Student: The target is a type II toxin-antitoxin system RelE/ParE family toxin from Bilophila.

Target sequence: MSADQYYKVNWLRLALRDMREIATYIAQDSPKAGKAVVERIWQEGQRLCSLADRGRPGRVPGTRELVLDGLPYFLAYRVKGRTVQILRVIHTSRQWPLQ

Starting minibinder: MKFSEEELKKMAEEIVKSGGKVSPEMLEKILNMSLEDQWKLFSFMVLILVKQKKDGTALKNLHKALKKYNKELADFLLNYIEMSKIFEEVFYNQ

Folding the sequences together gives this model.
């Protein structure tokens, strides 16, 4: 395995909780749409293993934000060594950072 | 070694059908494919499990098999096991 060409992607507990909440919210109206949105968010997050600098510098110092094209969500993440830590999954209409 | 997305989807289907109890030949293929192909394979496995409303048993069995040979890859698979749990908990009871 060529570890030098990738970052390990680690979804932190709050990010997984965010994903569950998003899934639950959308599934109330459309389980099919909920599955598609969660899949898309997951796959975009995993792509950070080879594209860790794709996100913009984040509103919270030391973080980056990946806006998910066509979805009203962004990922807040940080890079620590050779690990991408996905901190949160946030709806673009929510106030961030939370006050 | 690179695999097309169609090849990776077929491999994922085969692994899920076997419940994650892969042949030595399949295990060797997984261990030797690129990291990019590995995450795509695991992603396809999660999606197939969701489509079939199956729990993460196939992923857990694959994890056990990989852990003996490549701990880092096995640890990487844990992300997919967690995502499979979210799908199961949220969507299977709908």
């Amino acid at each position: 395995m060529s570890a030098d060409q990738y970052y390990k992607v680690n979804w932190l507990r709050l990010a997984l909780r965010d994903m569950r909440e998003i899934a639950t919210y959308i599934a109330q109206d459309s389980p099919k749409a909920g599955k598609a949105v969660v899949e898309r968010i997951w796959q975009e997050g995993q792509r950070l293993c080879s594209l860790a600098d794709r996100g913009r510098p984040g509103r919270v110092p030391g973080t980056r934000e990946l806006v998910l094209d066509g979805l009203p969500y962004f990922l807040a993440y940080r890079v620590k060594g050779r690990t991408v830590q996905i901190l949160r999954v946030i709806h673009t209409s929510r106030q961030w950072p939370l006050q | 070694m690179k695999f097309s997305e169609e090849e990776l989807k077929k491999m994922a289907e085969e692994i899920v059908k076997s419940g994650g109890k892969v042949s030595p030949e399949m295990l060797e293929k997984i261990l030797n494919m690129s990291l990019e192909d590995q995450w795509k394979l695991f992603s396809f496995m999660v999606l197939i499990l969701v489509k079939q409303k199956k729990d993460g048993t196939a992923l857990k069995n694959l994890h056990k098999a990989l852990k003996k040979y490549n701990k880092e890859l096995a640890d990487f698979l844990l992300n997919y096991i967690e995502m499979s749990k979210i799908f199961e908990e949220v969507f299977y009871n709908q």

Tutor: All structures and binding effects here are computed, not measured, and may be mistaken.

Student: Binder Leu35 rests against target Tyr6. True or false: L35R changes binding very little.

Tutor: True, as predicted. Arginine keeps that contact and adds a backbone hydrogen bond to the tyrosine, without evident benefit. The starting design remains our reference, the best so far.

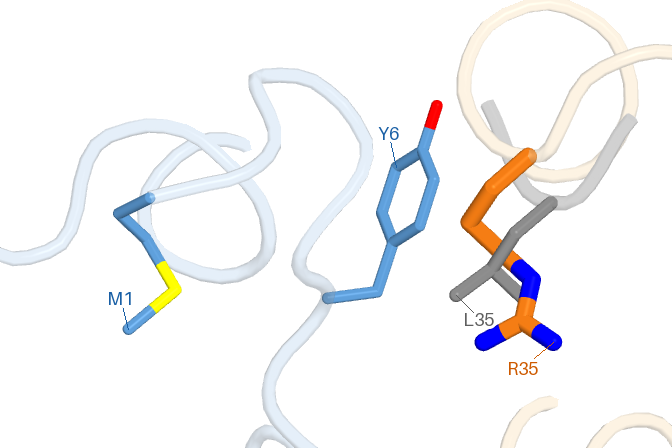
L35R near target Met1 and Tyr6, with the old side chain gray, the new orange and target residues blue. Here and below, any dashes link polar atoms that lie close in one sampled model; the text goes by what most predictions agree on, which may be fewer bonds.

Student: Rate M83I/V90A as a modification. Binder Met83 contacts target Met19 and Trp42, and binder Val90 contacts target Ala23.

Tutor: Beneficial, most likely, and both substitutions are kept. Ile83 meets target Leu16 and Trp42, while Ala90 retains Ala23. Binder Val46 and Leu47 also gain contact with Trp42. Compact side chains may let the helices settle closer, though neither substitution can be credited alone.

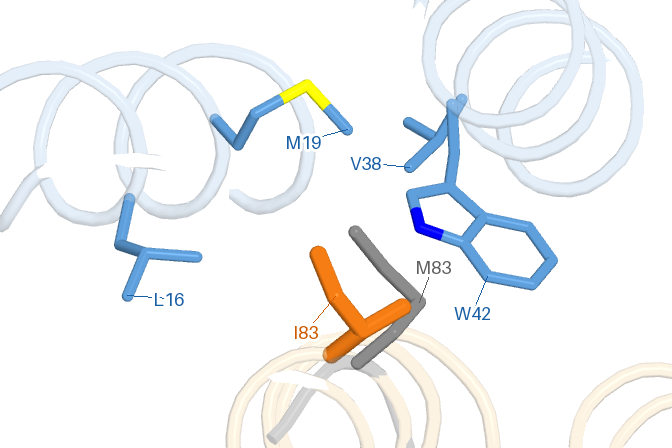
M83I with target Leu16, Met19, Val38 and Trp42.

Student: Binder Tyr80 lies against target Trp42 and hydrogen-bonds to Gln46; binder Glu82 touches target Leu16 and forms a salt bridge with Arg20. Does Y80A/E82I help, hurt or do neither?

Tutor: It hurts badly in the prediction, leaving no reliable binding arrangement. Losing the ring, the charge or both could be responsible.

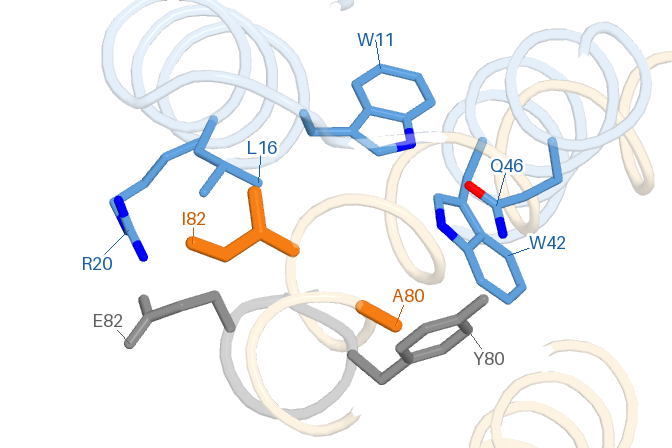
Y80A/E82I laid on the reference pose, near target Arg20, Trp42 and Gln46.

Student: Should I expect L47F/F87L to boost binding? Binder Leu47 touches target Glu39, Trp42 and Gln43, and binder Phe87 touches target Lys35, Val38 and Glu39.

Tutor: No, expect a steep decline, with no convincing complex. Leucine may underfill the space at 87, or phenylalanine may crowd 47.

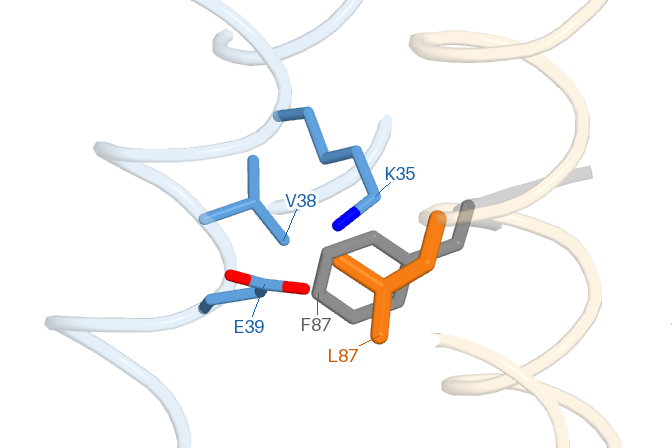
F87L with target Lys35, Val38 and Glu39.

Student: Y80T/I86R replaces binder Tyr80 again, plus binder Ile86, which nestles against target Leu16, Met19 and Arg20. True or false: binding barely changes.

Tutor: False; predicted binding deteriorates sharply, and the binder's placement becomes uncertain. Arginine would bring positive charge to a greasy patch beside Arg20, but losing the tyrosine might suffice.

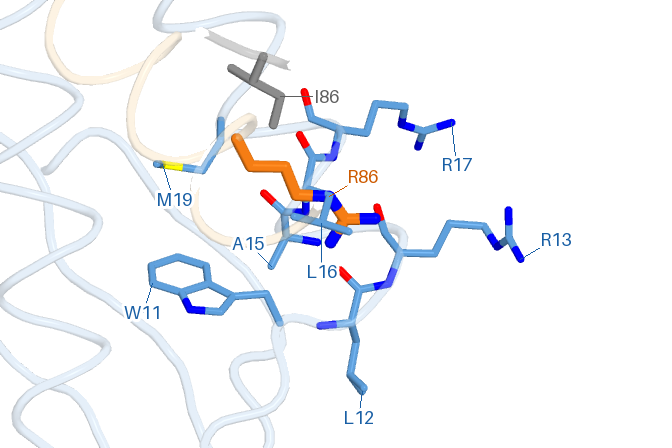
I86R laid on the reference pose, near target Leu16, Arg17 and Met19.

Student: Binder Val46 touches target Trp42. Binder Asn79 hydrogen-bonds to target Asn10 and the backbone of Trp11, and also leans on that tryptophan. How would you rate V46K/N79S?

Tutor: Very harmful, most likely; no dependable pose emerges. Serine may be too short for those bonds, and lysine could bury a charge.

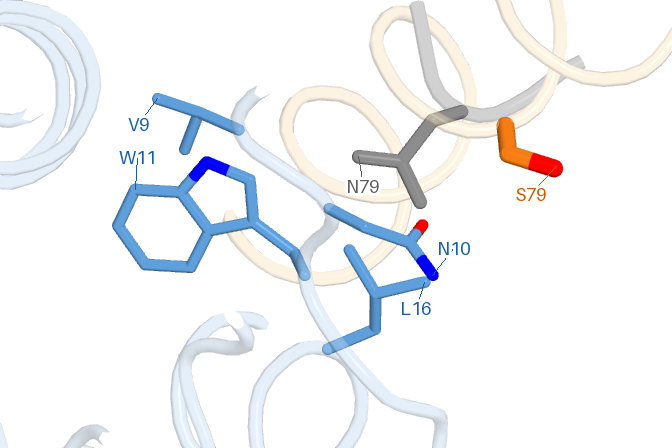
N79S laid on the reference pose, near target Asn10 and Trp11.

Student: Rate E36P/I86F: helps, hurts or neutral? Binder Glu36 touches and hydrogen-bonds to target Tyr6, and binder Ile86 sits as before.

Tutor: Hurts greatly, by prediction, with no trustworthy complex. Proline could disturb its helix, or phenylalanine could be too bulky against target Leu16 and Met19.

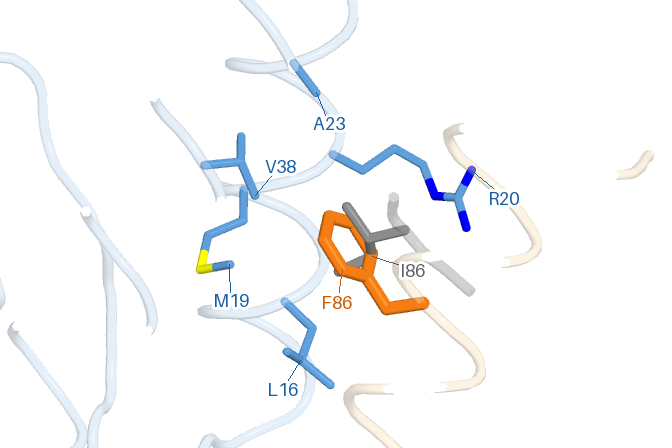
I86F with target Leu16, Met19, Arg20 and Ala23.

Student: Should N79A alone, replacing the asparagine bonded to target Asn10 and Trp11, boost binding?

Tutor: No, expect a large drop, with no credible pose. Alanine's side chain cannot hydrogen-bond, suggesting that the amide anchors the binder to this target strand.

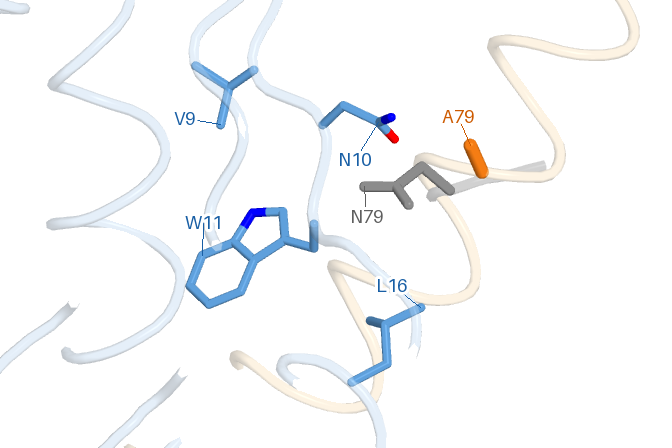
N79A laid on the reference pose, near target Asn10 and Trp11.

Student: Binder Phe76 lies against target Lys8. True or false: F76I makes little difference.

Tutor: False; modelled binding deteriorates. Isoleucine still reaches Lys8, so the contacts alone don't explain it. Perhaps a flat ring suits the lysine better.

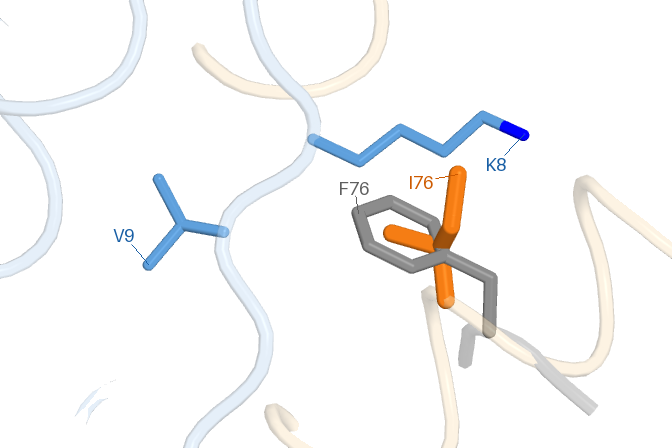
F76I with target Lys8 and Val9.

Student: Rate N79D, which puts an acid in place of the amide bonded to target Asn10 and Trp11.

Tutor: Severely harmful, most likely, and the model cannot place the binder reliably. Aspartate matches asparagine's shape, but its side chain is charged and cannot donate a hydrogen bond, so shape seems insufficient.

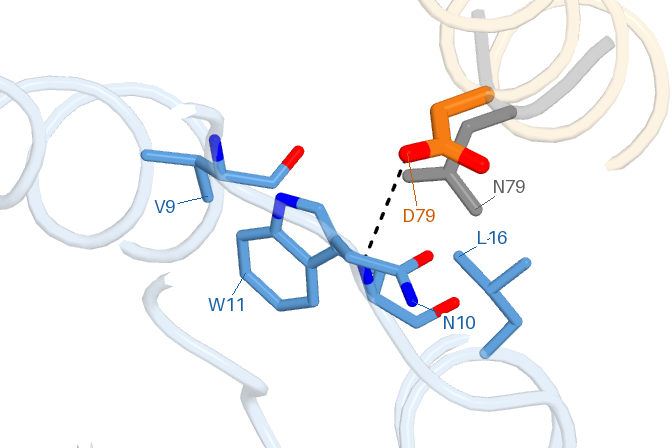
N79D with target Val9, Asn10 and Trp11.

Student: Binder Ser43 only grazes target Trp42 and Gln46. Does S43Y help, hurt or do neither?

Tutor: It is predicted to help, and joins the reference. Tyrosine lies against target Trp42 and Gln43 and hydrogen-bonds to the latter. Filling that space apparently outweighs lost contacts between binder Trp39 and target Gln46, and binder Leu47 and target Trp42.

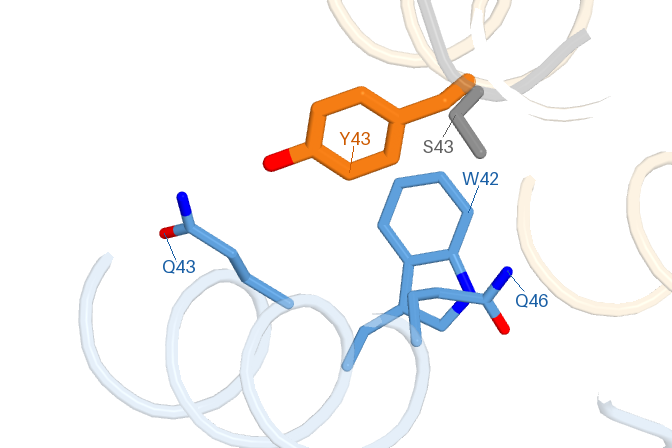
S43Y with target Trp42, Gln43 and Gln46.

Student: Should I expect a boost from Y43T/I83Q? It replaces that tyrosine on target Trp42 and Gln43, and binder Ile83 on target Leu16 and Trp42.

Tutor: No, expect a major decline. The binder shifts, and its Asn79 loses the backbone bond to target Trp11. Thr43 keeps its neighbours without the hydrogen bond, while Gln83 merely brushes the target. Polar glutamine may suit this hydrophobic spot poorly, though the effects aren't separated.

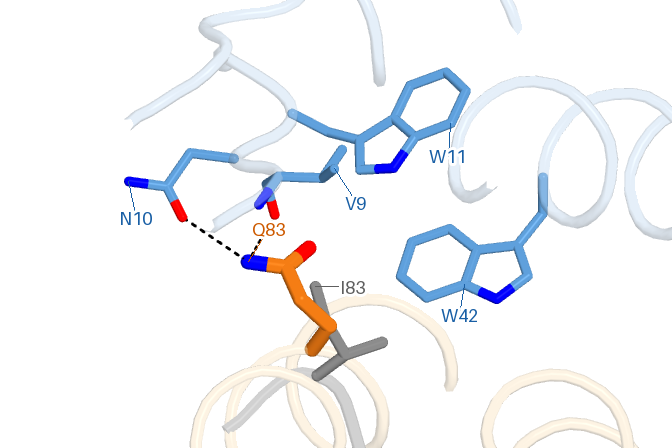
I83Q with target Val9, Asn10, Trp11 and Trp42, the old binder laid on the new pose.

Student: Binder Leu47 now only skims target Trp42. True or false: L47F alone changes binding very little.

Tutor: True in the model, so leucine stays. Phenylalanine just grazes target Gln43. That casts suspicion on F87L in the earlier pair, although the reference has since changed.

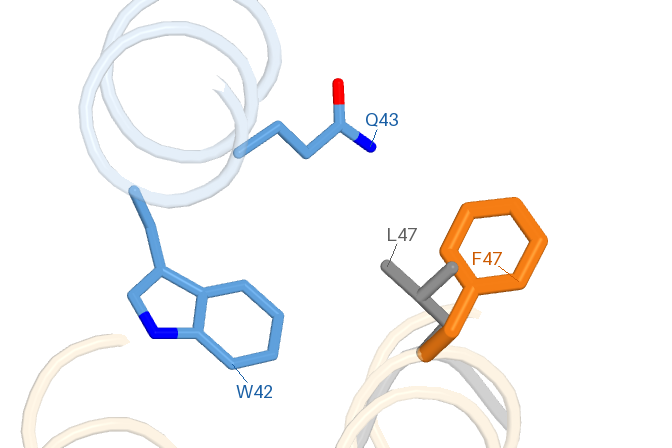
L47F with target Trp42 and Gln43.

Student: Rate F76Y/N79D, with binder Phe76 on target Lys8 and binder Asn79 bonded to target Asn10 and Trp11.

Tutor: Strongly harmful, most likely. Tyr76 keeps the lysine contact, but Asp79 loses both hydrogen bonds. Given its earlier result alone, aspartate is the probable cause.

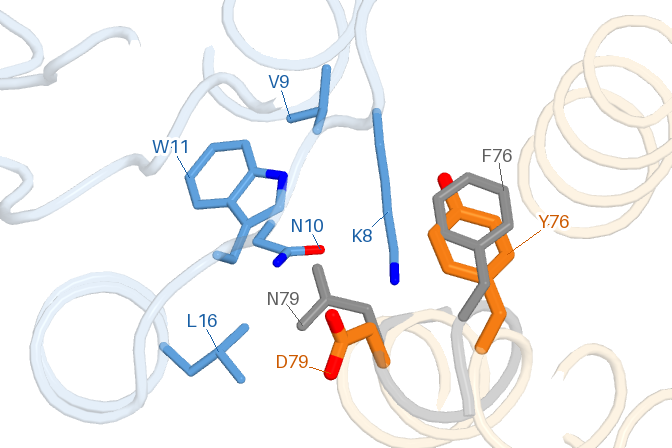
F76Y/N79D with target Lys8, Asn10 and Trp11.

Student: N79L puts a hydrophobic side chain at that same position facing target Asn10 and Trp11. Helps, hurts or neutral?

Tutor: Hurts heavily, with no reliable pose predicted. Leucine has similar bulk but no polar groups. All the replacements tried here point to a need for the amide.

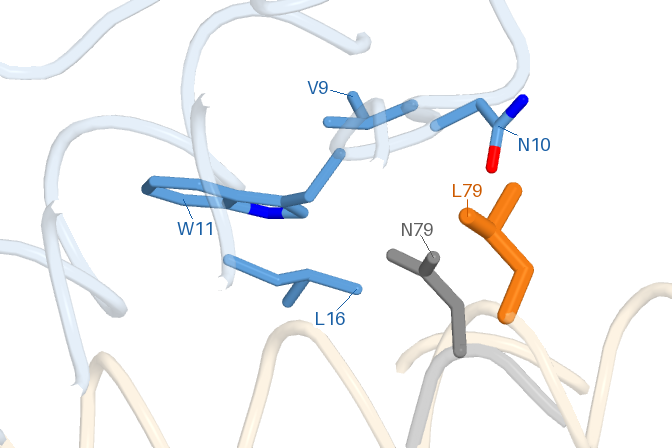
N79L laid on the reference pose, near target Asn10 and Trp11.

Student: Binder Glu36 now simply rests on target Tyr6. Should E36S boost binding?

Tutor: No, expect no change, and glutamate stays. Serine keeps the contact, and binder Leu47 regains target Trp42. The charge at 36 appears dispensable.

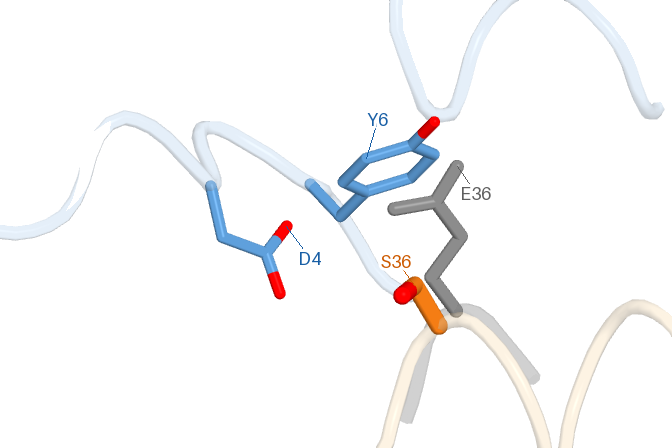
E36S with target Asp4 and Tyr6.

Student: Binder Val50 touches target Lys35, with a backbone hydrogen bond too. True or false: V50I changes little.

Tutor: False; predicted binding improves, and we keep it. Isoleucine preserves both interactions and reaches target Glu39, plausibly filling a small gap. Binder Trp39 also gains target Tyr7 and Lys8, and binder Tyr43 gains target Gln46.

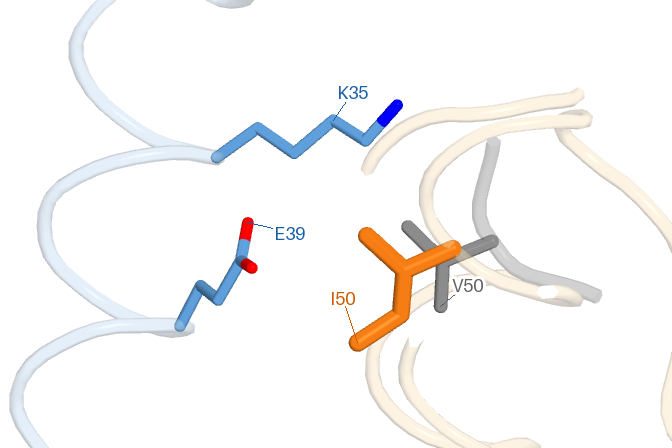
V50I with target Lys35 and Glu39.

Student: Binder Phe87 sits against target Lys35, Val38 and Glu39. How would you rate F87W?

Tutor: Very harmful, most likely, with no convincing complex. Tryptophan is probably too large for a site that fits phenylalanine closely.

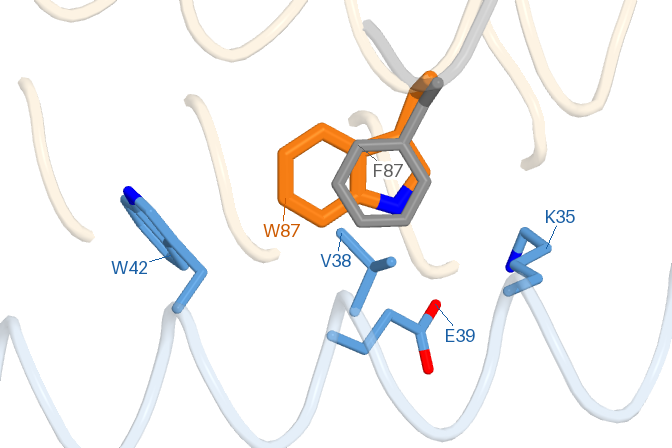
F87W with target Lys35, Val38, Glu39 and Trp42.

Student: Rate W39Q/K51D: helps, hurts or neutral? Binder Trp39 lies along target Tyr6, Tyr7 and Lys8, while binder Lys51 has no lasting target contact.

Tutor: Helps, by prediction, so both are kept. Gln39 hydrogen-bonds to target Tyr6 and the backbones of Tyr7 and Val9, and still touches Lys8. An amide seems well matched to that exposed backbone. Asp51 hardly reaches target Lys35, but its charge could contribute, so the credit is unresolved. Binder Leu35 gains target Lys8, while binder Ile50 loses target Glu39.

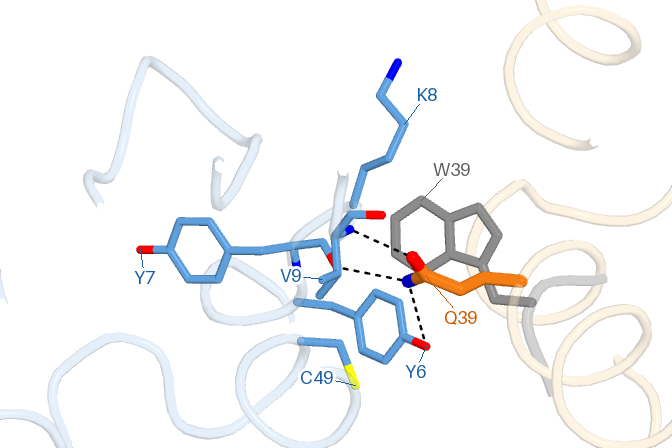
W39Q with target Tyr6, Tyr7, Lys8 and Val9.

Student: Which design comes out best?

Tutor: The one with W39Q/S43Y/V50I/K51D/M83I/V90A, predicted to bind far better than the start.

Final sequence: MKFSEEELKKMAEEIVKSGGKVSPEMLEKILNMSLEDQQKLFYFMVLILIDQKKDGTALKNLHKALKKYNKELADFLLNYIEISKIFEEAFYNQ

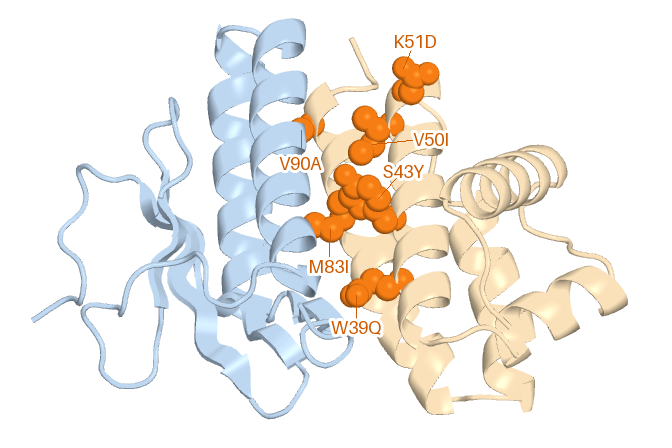
The final complex, with the target pale blue, the binder pale orange and changed side chains as orange spheres.

Student: What does this target want from a binder?

Tutor: The predictions favor amides facing the target's strand: asparagine at binder position 79 above all, and probably glutamine at 39. Around target Trp42 they favor tyrosine at 43 and hydrophobic residues at 46 and 83, alongside binder Tyr80, which was never changed alone.

They also favor phenylalanine at 76 and 87, isoleucine at 50 and probably 86, and possibly a small residue at 90. Binder Glu82 and Glu89 pair with target Arg20, and binder Phe91 covers the patch around target Ala27 and Val38, though none was tested singly. Positions 35, 36 and 47 seem to tolerate some change. The predictions argue against replacing binder Asn79 or enlarging Phe87, and suggest caution with polar or charged side chains in the hydrophobic centre.